# A helical minibinder against a Bacillus LysR family regulator

The target is a LysR family transcriptional regulator from Bacillus.

Target sequence: MAEIKQTIIKQKLGSCNQFHPYALELLAIYEKAQEIPQNTNHLEGTLSITSNESLAVYRLPQLLRTYKQKNPKVNIVLETSTNEQALQKLREGETDVVFIIGESVEHNDFITRTFSNEAFGWILPIHSPIHTNPFHLLQDTQFIFTEQSCGYRPMVDRFLRQSGNIPEKTFETSNVEVIKQSVICELGISILPYIVVQENCQKEQIRFHPIETPDVIQSHVIYHRSRWISPVLQSFLSLLEED

Starting binder: SEEEEFNRRITREMEEFIERQYRKMRDFNRRYYRDGSVTPEEAQRFSREVLSEIDEFVERIVRKLEEFERRNQ

Co-folded model of the target and the binder:
């Protein structure tokens, strides 16, 4: 019965471009209202999370394990996306909470809280000279960029610009694991968050050399300011505050 | 145009309805989390109310859309 009603909303209103955003909001409200009775004794329903890939891989799984242990009947949906796509989904009610890394987002519709501080640094082959300025290594190798849609790419670009040392030989990839493997295989160097390479550093595959930034680089958790915070979402947000 | 004016009226109706539902749900949350006074029966009744209001609203909007199409043929 509920699926038939949701189908009618989607078909009748969602197919019109000007009404589509409102159809999405109605569907979100409908779904959340259905969850209310399920949450009076035990939390049931869906927690939808949209995240930067690095956070989704290296920080969220441990948090979500703890959440799932407390809330075994909640279905967790974790999706990765660009910052822009994630914020749009949040605005339209398609996701409950967003995680991003990089520049903070200030918007009247959102509440933004610091999730973690993210150390950034040079990602170097393990046998790189310890006391050499990493910019000197670029004379003999290339710099590997994340693609421009990456949430922390602007910070890397700014760091390089402000240093006055713009890499001449470069390549670019959307896949952070490709970057890591390329550095391990001595195909180039890069700048990445420490969380991405922490295990590789511990296994002596990659050497991490911190960079100085004008501001501390942070990750953020973001949710809608004026919408209803379901018990499912509130339990998740409360877990974040236990740090 | 007549179509543009119609669409603006429908959009306003949707915005007002959505805001009203969010306000009702936020008020419900305050009672649930702050006071702890919400029973399972109250939660179920509130849920049915919201769902029923959405159903009725969508039916009204669909009827208005269908009527507008008929008048403009």
């Amino acid at each position: 019965m509920a699926e038939i009603k949701q189908t009618i909303i989607k078909q009748k209103l969602g197919s019109c471009n000007q009404f589509h955003p409102y159809a999405l909001e109605l569907l979100a409200i409908y779904e959340k209202a259905q969850e209310i009775p399920q949450n009076t004794n035990h939390l049931e329903g869906t927690l939808s999370i949209t995240s930067n890939e690095s956070l989704a891989v290296y920080r969220l799984p441990q948090l979500l394990r703890t959440y799932k242990q407390k809330n075994p009947k909640v279905n967790i949906v974790l999706e990765t996306s660009t910052n822009e796509q994630a914020l749009q989904k949040l605005r339209e009610g398609e996701t409950d909470v967003v995680f991003i890394i990089g520049e903070s987002v200030e918007h009247n519709d959102f509440i933004t809280r610091t999730f973690s501080n993210e150390a950034f640094g040079w990602i170097l082959p393990i046998h790189s000279p310890i006391h050499t300025n990493p910019f000197h290594l670029l004379q003999d190798t290339q710099f590997i960029f994340t693609e421009q849609s990456c949430g922390y790419r602007p910070m890397v670009d700014r760091f390089l610009r402000q240093s006055g040392n713009i890499p001449e030989k470069t390549f670019e990839t959307s896949n952070v694991e490709v970057i890591k493997q390329s550095v391990i295989c001595e195909l180039g160097i890069s700048i990445l968050p420490y969380i991405v390479v922490q295990e590789n550093c511990q296994k002596e595959q990659i050497r991490f050399h911190p960079i100085e930034t004008p501001d501390v680089i942070q990750s953020h958790v973001i949710y809608h300011r004026s919408r209803w915070i379901s018990p499912v979402l509130q339990s998740f947000l409360s877990l974040l505050e236990e740090d | 145009s007549e179509e543009e004016e119609f669409n603006r009226r429908i959009t306003r109706e949707m915005e007002e309805f959505i805001e009203r539902q969010y306000r009702k749900m936020r008020d419900f949350n305050r009672r649930y989390y702050r006071d702890g006074s919400v029973t399972p029966e109250e939660a179920q009744r509130f849920s049915r109310e919201v769902l029923s209001e959405i159903d009725e609203f969508v039916e009204r909007i669909v009827r208005k859309l269908e009527e507008f199409e008929r008048r403009n043929q």

Every structure and outcome described here is a computed prediction, and no binding was measured.

## The edges of the interface

Round 1 tests R26F+R30Y+Q44R, predicted to perform on par with the reference, which is initially the starting binder. On the binder's first helix, Arg26 hydrogen-bonds to the backbone of target Ser226, whereas Phe26 rests against target Ile229. Neither side chain at binder position 30 finds a steady partner, and Arg44, on the second helix, meets target Pro37 as Gln44 does. Nonpolar contact may offset lost hydrogen bonds. The reference stays.

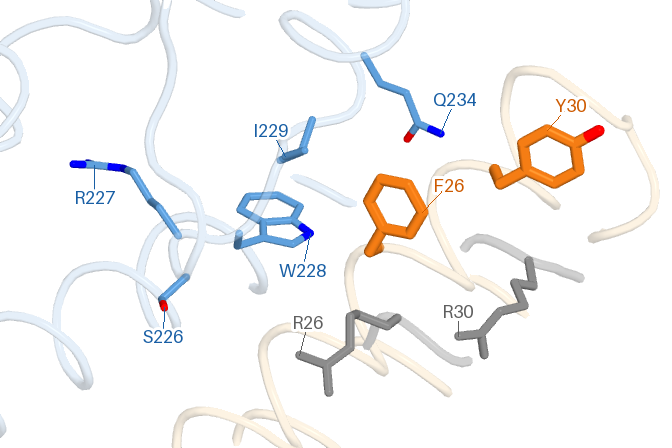
R26F and R30Y near target Ser226, Ile229 and Gln234, with old side chains gray, new ones orange and target residues blue. In every panel, a dashed line is a polar contact in that particular model; a bond that most other predictions lack is treated as absent in the text.

In round 2, the N7R+I10M+L51M variant is predicted to bind as strongly as the reference and is set aside. Binder position 7 shifts from target Phe19 to Gln18, while Met10 takes over Ile10's contact with target Phe19. Binder Met51 lies against target Tyr30 and Gln34 but misses Ala33, which Leu51 reaches. Both methionines preserve the hydrophobic character of their sites.

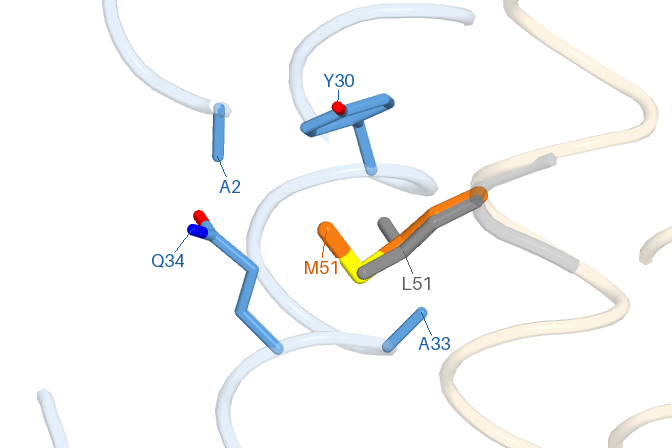
L51M beside target Tyr30, Ala33 and Gln34.

## Around target Arg227 and Ile36

Round 3, Y22A+F28W+D55E+F57Y, yields a binder predicted to grip just as firmly, leaving the reference unchanged. Binder Ala22 still touches target Arg227, without the tyrosine's hydrogen bond or its contact with target Ile29. Binder Trp28 continues to cover target Ile36, Glu55 preserves the hydrogen bond to target Tyr30, and position 57 remains peripheral. New contacts from binder Ile18 and Met25 may compensate for the missing ring.

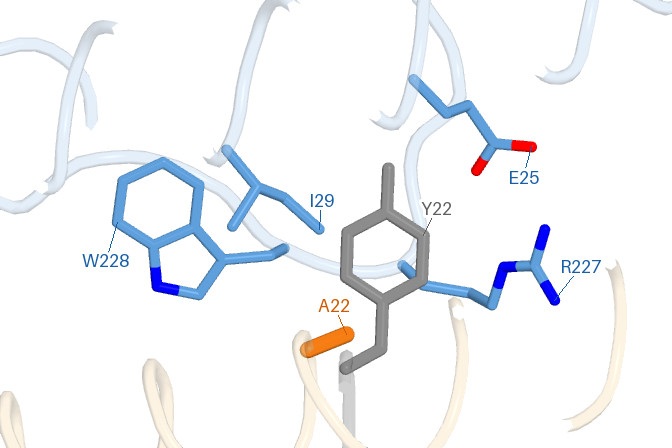
Y22A among target Glu25, Ile29, Arg227 and Trp228.

With E15D+R34V+L51M in round 4, the target is expected to be held more tightly, and this variant becomes the reference. Binder Glu15 hydrogen-bonds to target Tyr22; the shorter Asp15 instead forms a salt bridge, a pairing of opposite charges, with target Arg227. Binder Val34 settles against target Ser235, where Arg34 has no steady partner. Met51 behaves as in round 2, so the other two mutations are likelier contributors, though neither is isolated.

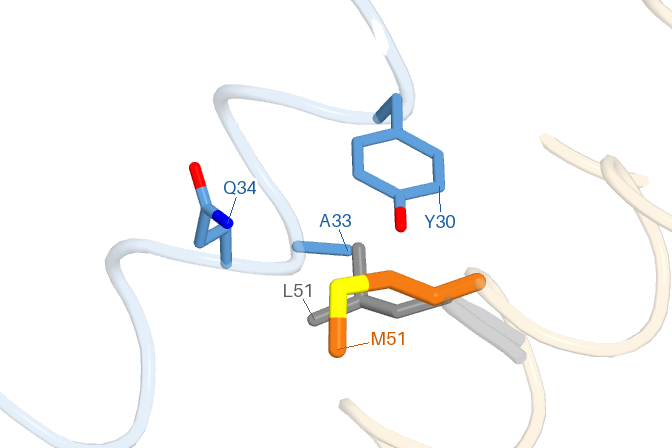
L51M with target Tyr30, Ala33 and Gln34.

Round 5 brings I18H+R26E+S47T+L65F, predicted to perform far worse than the reference, and it is dropped. No reliable bound arrangement emerges, so only the old contacts offer clues. Binder Ile18 nestles against target Tyr22, Glu25 and Leu26, a site that may disfavor polar histidine. Binder Arg26 and Ser47 donate hydrogen bonds to the target backbone, and Leu65 touches target Phe19. Any of the four changes could be responsible.

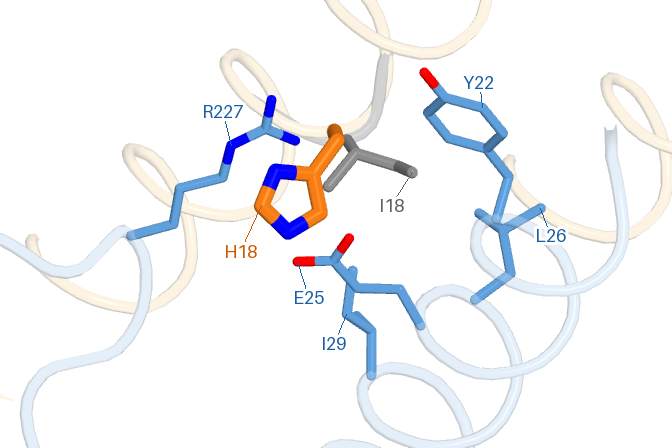
I18H, laid onto the earlier design's pose, among target Tyr22, Glu25, Leu26, Ile29 and Arg227.

The R26K+F28L+R30Q variant of round 6 is predicted to bind less strongly and is not kept. Binder Arg26 hydrogen-bonds to target Arg227's backbone and to Gln234, while Lys26 only grazes target Trp228, so positive charge alone seems insufficient. Binder Leu28 still meets target Ile36, and Gln30 loses a faint contact with target Gln234. Binder Asp15's salt bridge also disappears.

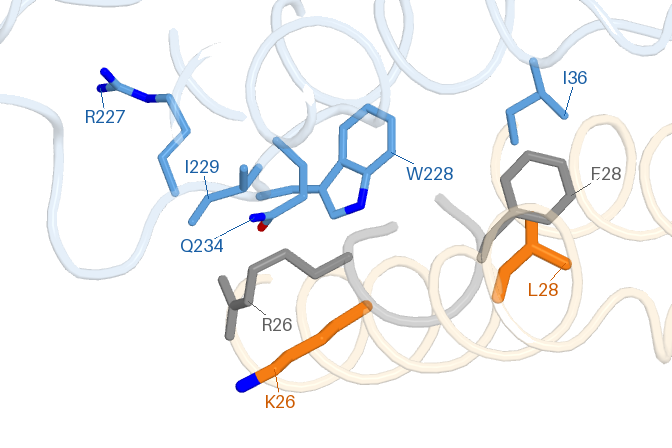
R26K and F28L near target Ile36, Arg227, Trp228 and Gln234.

In round 7, E19R+Q21L+L65I gives a binder with a weaker predicted grip, and the reference stands. Binder Leu21 and Ile65 maintain their predecessors' contacts with target Ile29 and Phe19, respectively. Binder Glu19 sits at the edge of target Arg227, but Arg19 finds no lasting partner. Repulsion between the arginines could explain why binder Asp15 and Arg26 both lose their bonds to that target residue.

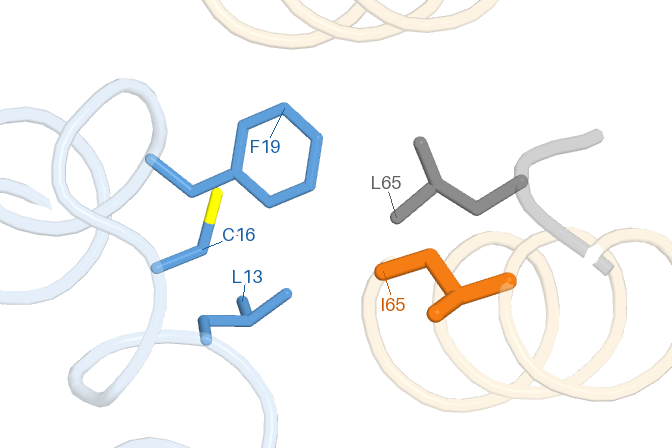
L65I beside target Leu13, Cys16 and Phe19.

Should round 8's Y22I+F28Y+F46V be adopted, the modelled hold would weaken, so it is left out. Binder Tyr22 spans target Glu25, Ile29, Arg227 and Trp228, whereas Ile22 reaches only Arg227. Binder Tyr28 stays on target Ile36, but Val46 scarcely reaches it, unlike Phe46. Since alanine at position 22 is tolerated in round 3, thinner coverage of target Ile36 may be part of the cost.

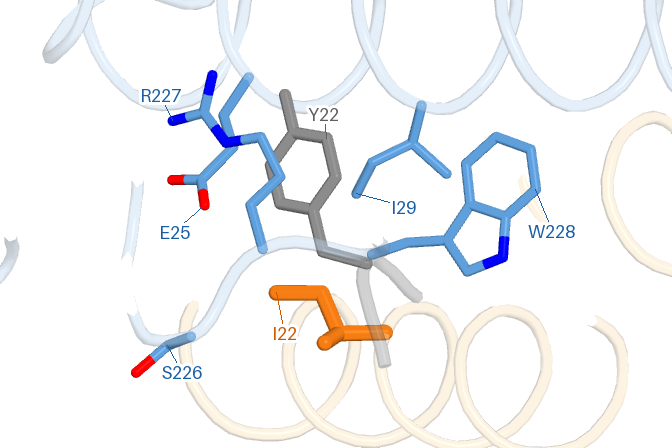
Y22I near target Glu25, Ile29, Arg227 and Trp228.

## Along the target's N-terminal helices

Round 9 combines D15R+F17L+I54V+D55Y, predicted to perform worse than the reference, and is discarded. The binder's salt bridges from Asp15 to target Arg227 and from Asp55 to target Lys5 are both lost, although Tyr55 lies against target Lys5 and Ile8. Binder Leu17 retreats from target Leu26, and Val54 exchanges target Ile29 for Leu26. Poorer charge matching plausibly compounds the effect of smaller hydrophobic side chains.

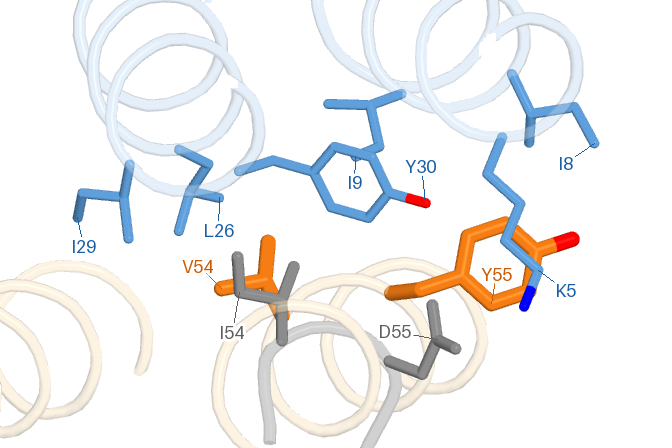
I54V and D55Y near target Lys5, Ile8, Leu26, Ile29 and Tyr30.

The N7M+I10W+D15Y+F57L variant in round 10 is expected to bind as strongly as the reference, which is retained. Binder Met7 trades a hydrogen bond to target Gln18 for contact across Cys16, Gln18 and Phe19. Binder Trp10 remains on target Phe19, and Leu57 remains marginal. Binder Tyr15 lies against target Tyr22 and Arg227 without a salt bridge, suggesting that added packing can make up for that charge pair.

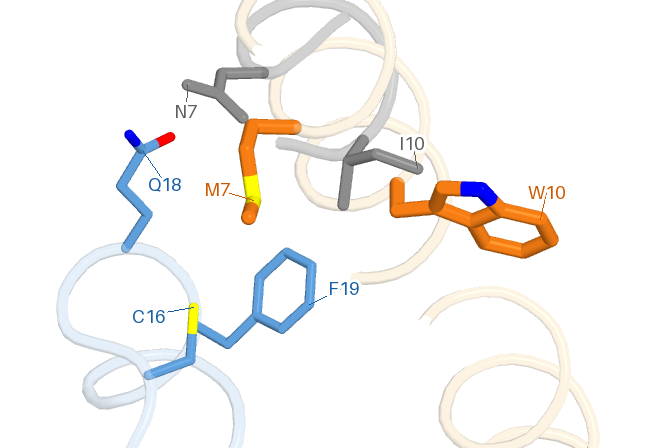
N7M and I10W beside target Cys16, Gln18 and Phe19.

Round 11, Y32Q+I54T+L65I, yields a binder expected to grip just as firmly, and it is not carried forward. Binder Gln32 gives up the tyrosine's hydrogen bond to target Asn39's backbone and its packing against Thr40 and Asn41, so that loop appears dispensable here. Binder Thr54 keeps target Tyr30 but releases Ile29, which binder Ile18 picks up. Ile65 again touches target Phe19, making it a less likely cause of round 7's decline.

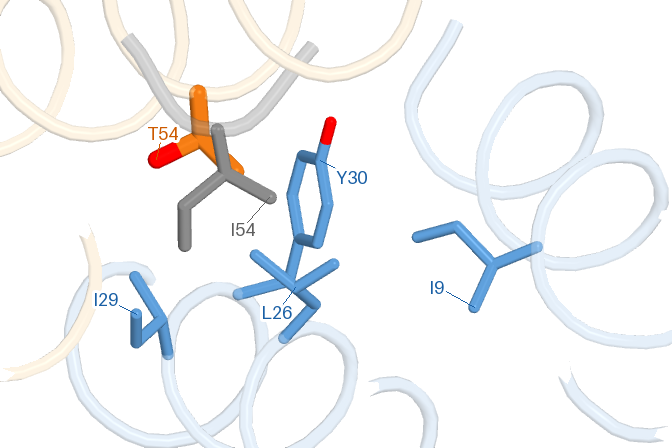
I54T among target Ile9, Leu26, Ile29 and Tyr30.

Under V50F+M51Q+I54L+D55N in round 12, the target is predicted to be held equally tightly, and the reference stays. Binder Phe50 extends beyond target Ala33 to Ile29, and Leu54 preserves the isoleucine's contacts. Binder Gln51 only brushes target Tyr30 and Gln34, where methionine packs, while Asn55 exchanges the salt bridge with target Lys5 for hydrogen bonds to Tyr30. Gains and losses seem to balance.

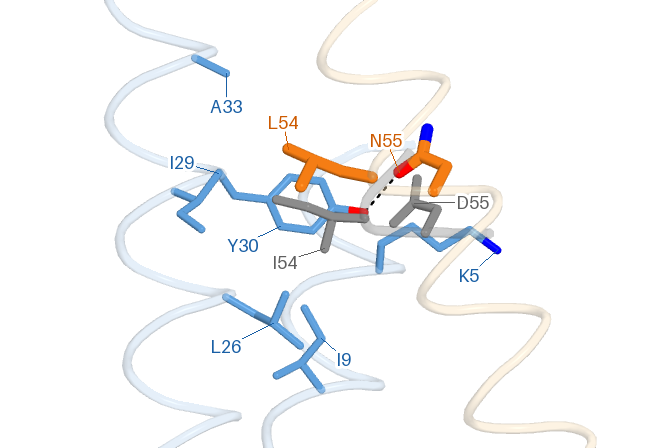
I54L and D55N near target Lys5, Ile29, Tyr30 and Ala33.

## Toward target Pro231 and Gln234

Round 13 introduces I18V+R26K+Y33L+M51R, predicted to perform far worse than the reference, and it is rejected. Binder Val18 keeps target Leu26 but loses Tyr22 and Glu25, and Lys26 again fails to reproduce arginine's hydrogen bonds. Binder Leu33 touches target Pro231 and Gln234 but abandons Asn41 and Leu43. Binder Arg51 keeps methionine's partners while bringing charge to a packing site. With binder Asp15's salt bridge gone too, the damage is probably cumulative.

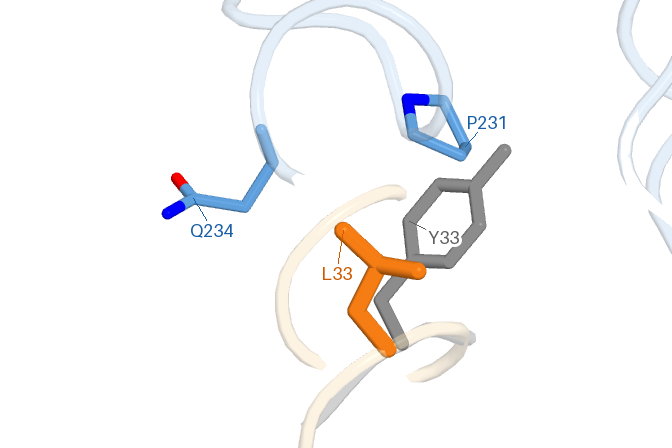
Y33L beside target Pro231 and Gln234, with the old binder laid onto the new pose.

In round 14, the R26N+R30Y+Q44E+D55E variant is computed to bind as strongly as the reference and does not replace it. Binder Asn26 hydrogen-bonds to the backbone of target Arg227 and Ile229, suggesting that this role needs no charge. Binder Tyr30 gains a backbone hydrogen bond with target Gln234, Glu44 stays on target Pro37, and Glu55 swaps the salt bridge with target Lys5 for a hydrogen bond to target Tyr30. Polar links are largely rearranged.

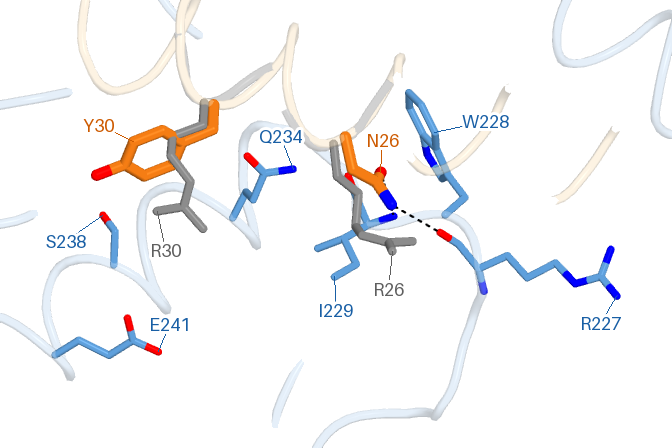
R26N and R30Y near target Arg227, Ile229, Gln234 and Ser238.

Round 15, N7R+R26F+R30Y+Y32Q, yields a binder predicted to grip more firmly, and it becomes the reference. Binder Phe26 loses the bond to target Arg227 but packs against Gln234, retaining a backbone hydrogen bond there, and Val34 gains target Ser238. Binder Arg7 moves from target Gln18 to Phe19, while Tyr30 and Gln32 touch the target only lightly. All four mutations appear in earlier neutral rounds, so the benefit may depend on their combination or on round 4's changes.

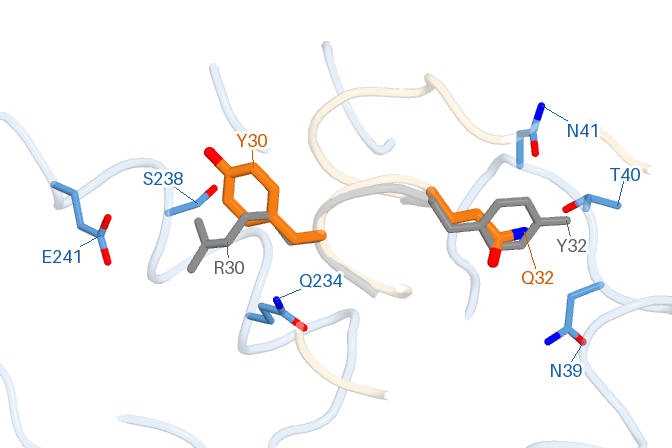
Y32Q and R30Y near target Asn39, Thr40, Asn41, Gln234 and Ser238.

## The binder's second helix

Were round 16's R7Q+S47D+M51N adopted, the predicted hold would be much weaker, so the reference remains. Binder Ser47 donates a hydrogen bond to target Ala33's backbone; Asp47 cannot, and puts negative charge near a carbonyl oxygen. Binder Asn51 bonds to target Lys5 and keeps Tyr30 but loses Ala33 and Gln34. Binder Gln7 leaves target Phe19 for Gln18. The new polar contacts apparently do not repay these losses, which include binder Asp15's salt bridge.

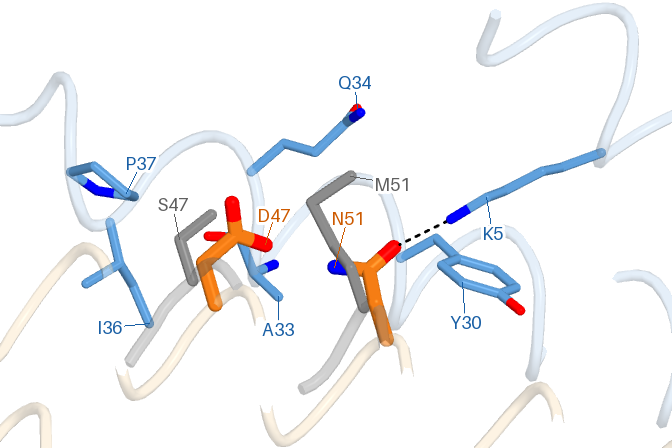
S47D and M51N near target Lys5, Tyr30, Ala33, Gln34 and Pro37.

Round 17 tests N29L+F46Y+S47V, predicted to perform far worse than the reference, and it is dropped. Binder Leu29 adds target Ile36 and Trp228 to its Pro231 contact, and Tyr46 stays on target Ile36. Binder Val47, lacking a hydroxyl, loses the hydrogen bond to target Ala33 and also leaves Pro37. Threonine in round 5 retains a hydroxyl yet accompanies a large decline, so serine's small size may matter too.

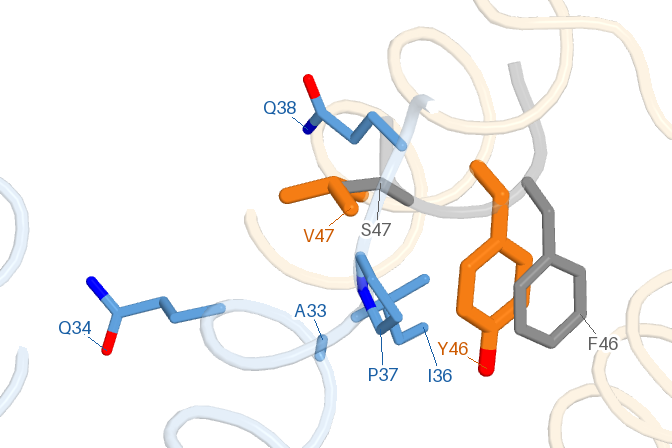
S47V and F46Y beside target Ala33, Ile36 and Pro37.

The D15L+V50F+I54V+D55L variant of round 18 is expected to bind much less strongly and is not kept. Binder Leu15 touches target Tyr22 but cannot pair with Arg227, and Val54 loses target Ile29. Binder Phe50 reaches target Ile29, as in round 12, and Leu55 spreads from target Lys5 to Ile9 and Tyr30. This extra hydrophobic contact seems a poor substitute for acids near the target's positive charges.

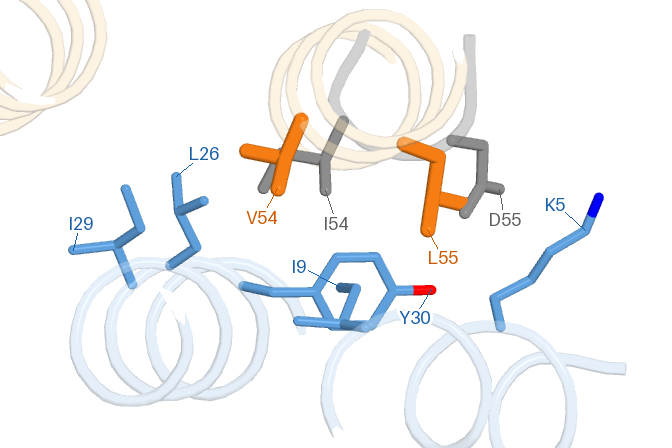
I54V and D55L near target Lys5, Ile9, Ile29 and Tyr30.

## What the target asks of a binder

The best design comes from round 15 and carries N7R+E15D+R26F+R30Y+Y32Q+R34V+L51M. It is predicted to bind far better than the starting binder, with a confidently modelled interface.

Final binder: SEEEEFRRRITREMDEFIERQYRKMFDFNYRQYVDGSVTPEEAQRFSREVMSEIDEFVERIVRKLEEFERRNQ

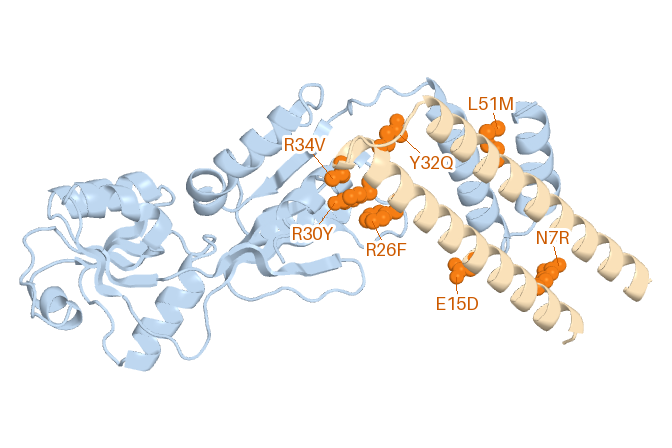
The final complex, with the target pale blue, the binder pale orange and side chains that differ from the start as orange spheres.

The predictions favor a broad hydrophobic face, although no mutation is tested alone. Binder Ile10, Met14 and Leu65 surround target Phe19; Phe17, Ile18, Met51 and Ile54 cover the stretch from target Tyr22 to Gln34; and Met25, Phe28 and Phe46 enclose target Ile36. Toward the target's C-terminus, binder Phe26, Tyr33 and Val34 meet Gln234, Pro231 and Ser235, respectively.

They also favor acids facing the target's basic residues: binder Asp15 and Glu19 at Arg227, Glu59 at Lys5, and Glu66 at Lys12. Binder position 47 appears to need serine, a small donor to the target backbone, and position 55 an acid or amide. Positions 7, 10, 44 and 57 accept more variety.

The changes to avoid, judging by the poorer predictions, are replacing binder Ser47, Ile18 or Phe46, placing arginine at 15 or 19, lysine at 26, or arginine or asparagine at 51, and combining valine at 54 with the loss of the acids at 15 and 55.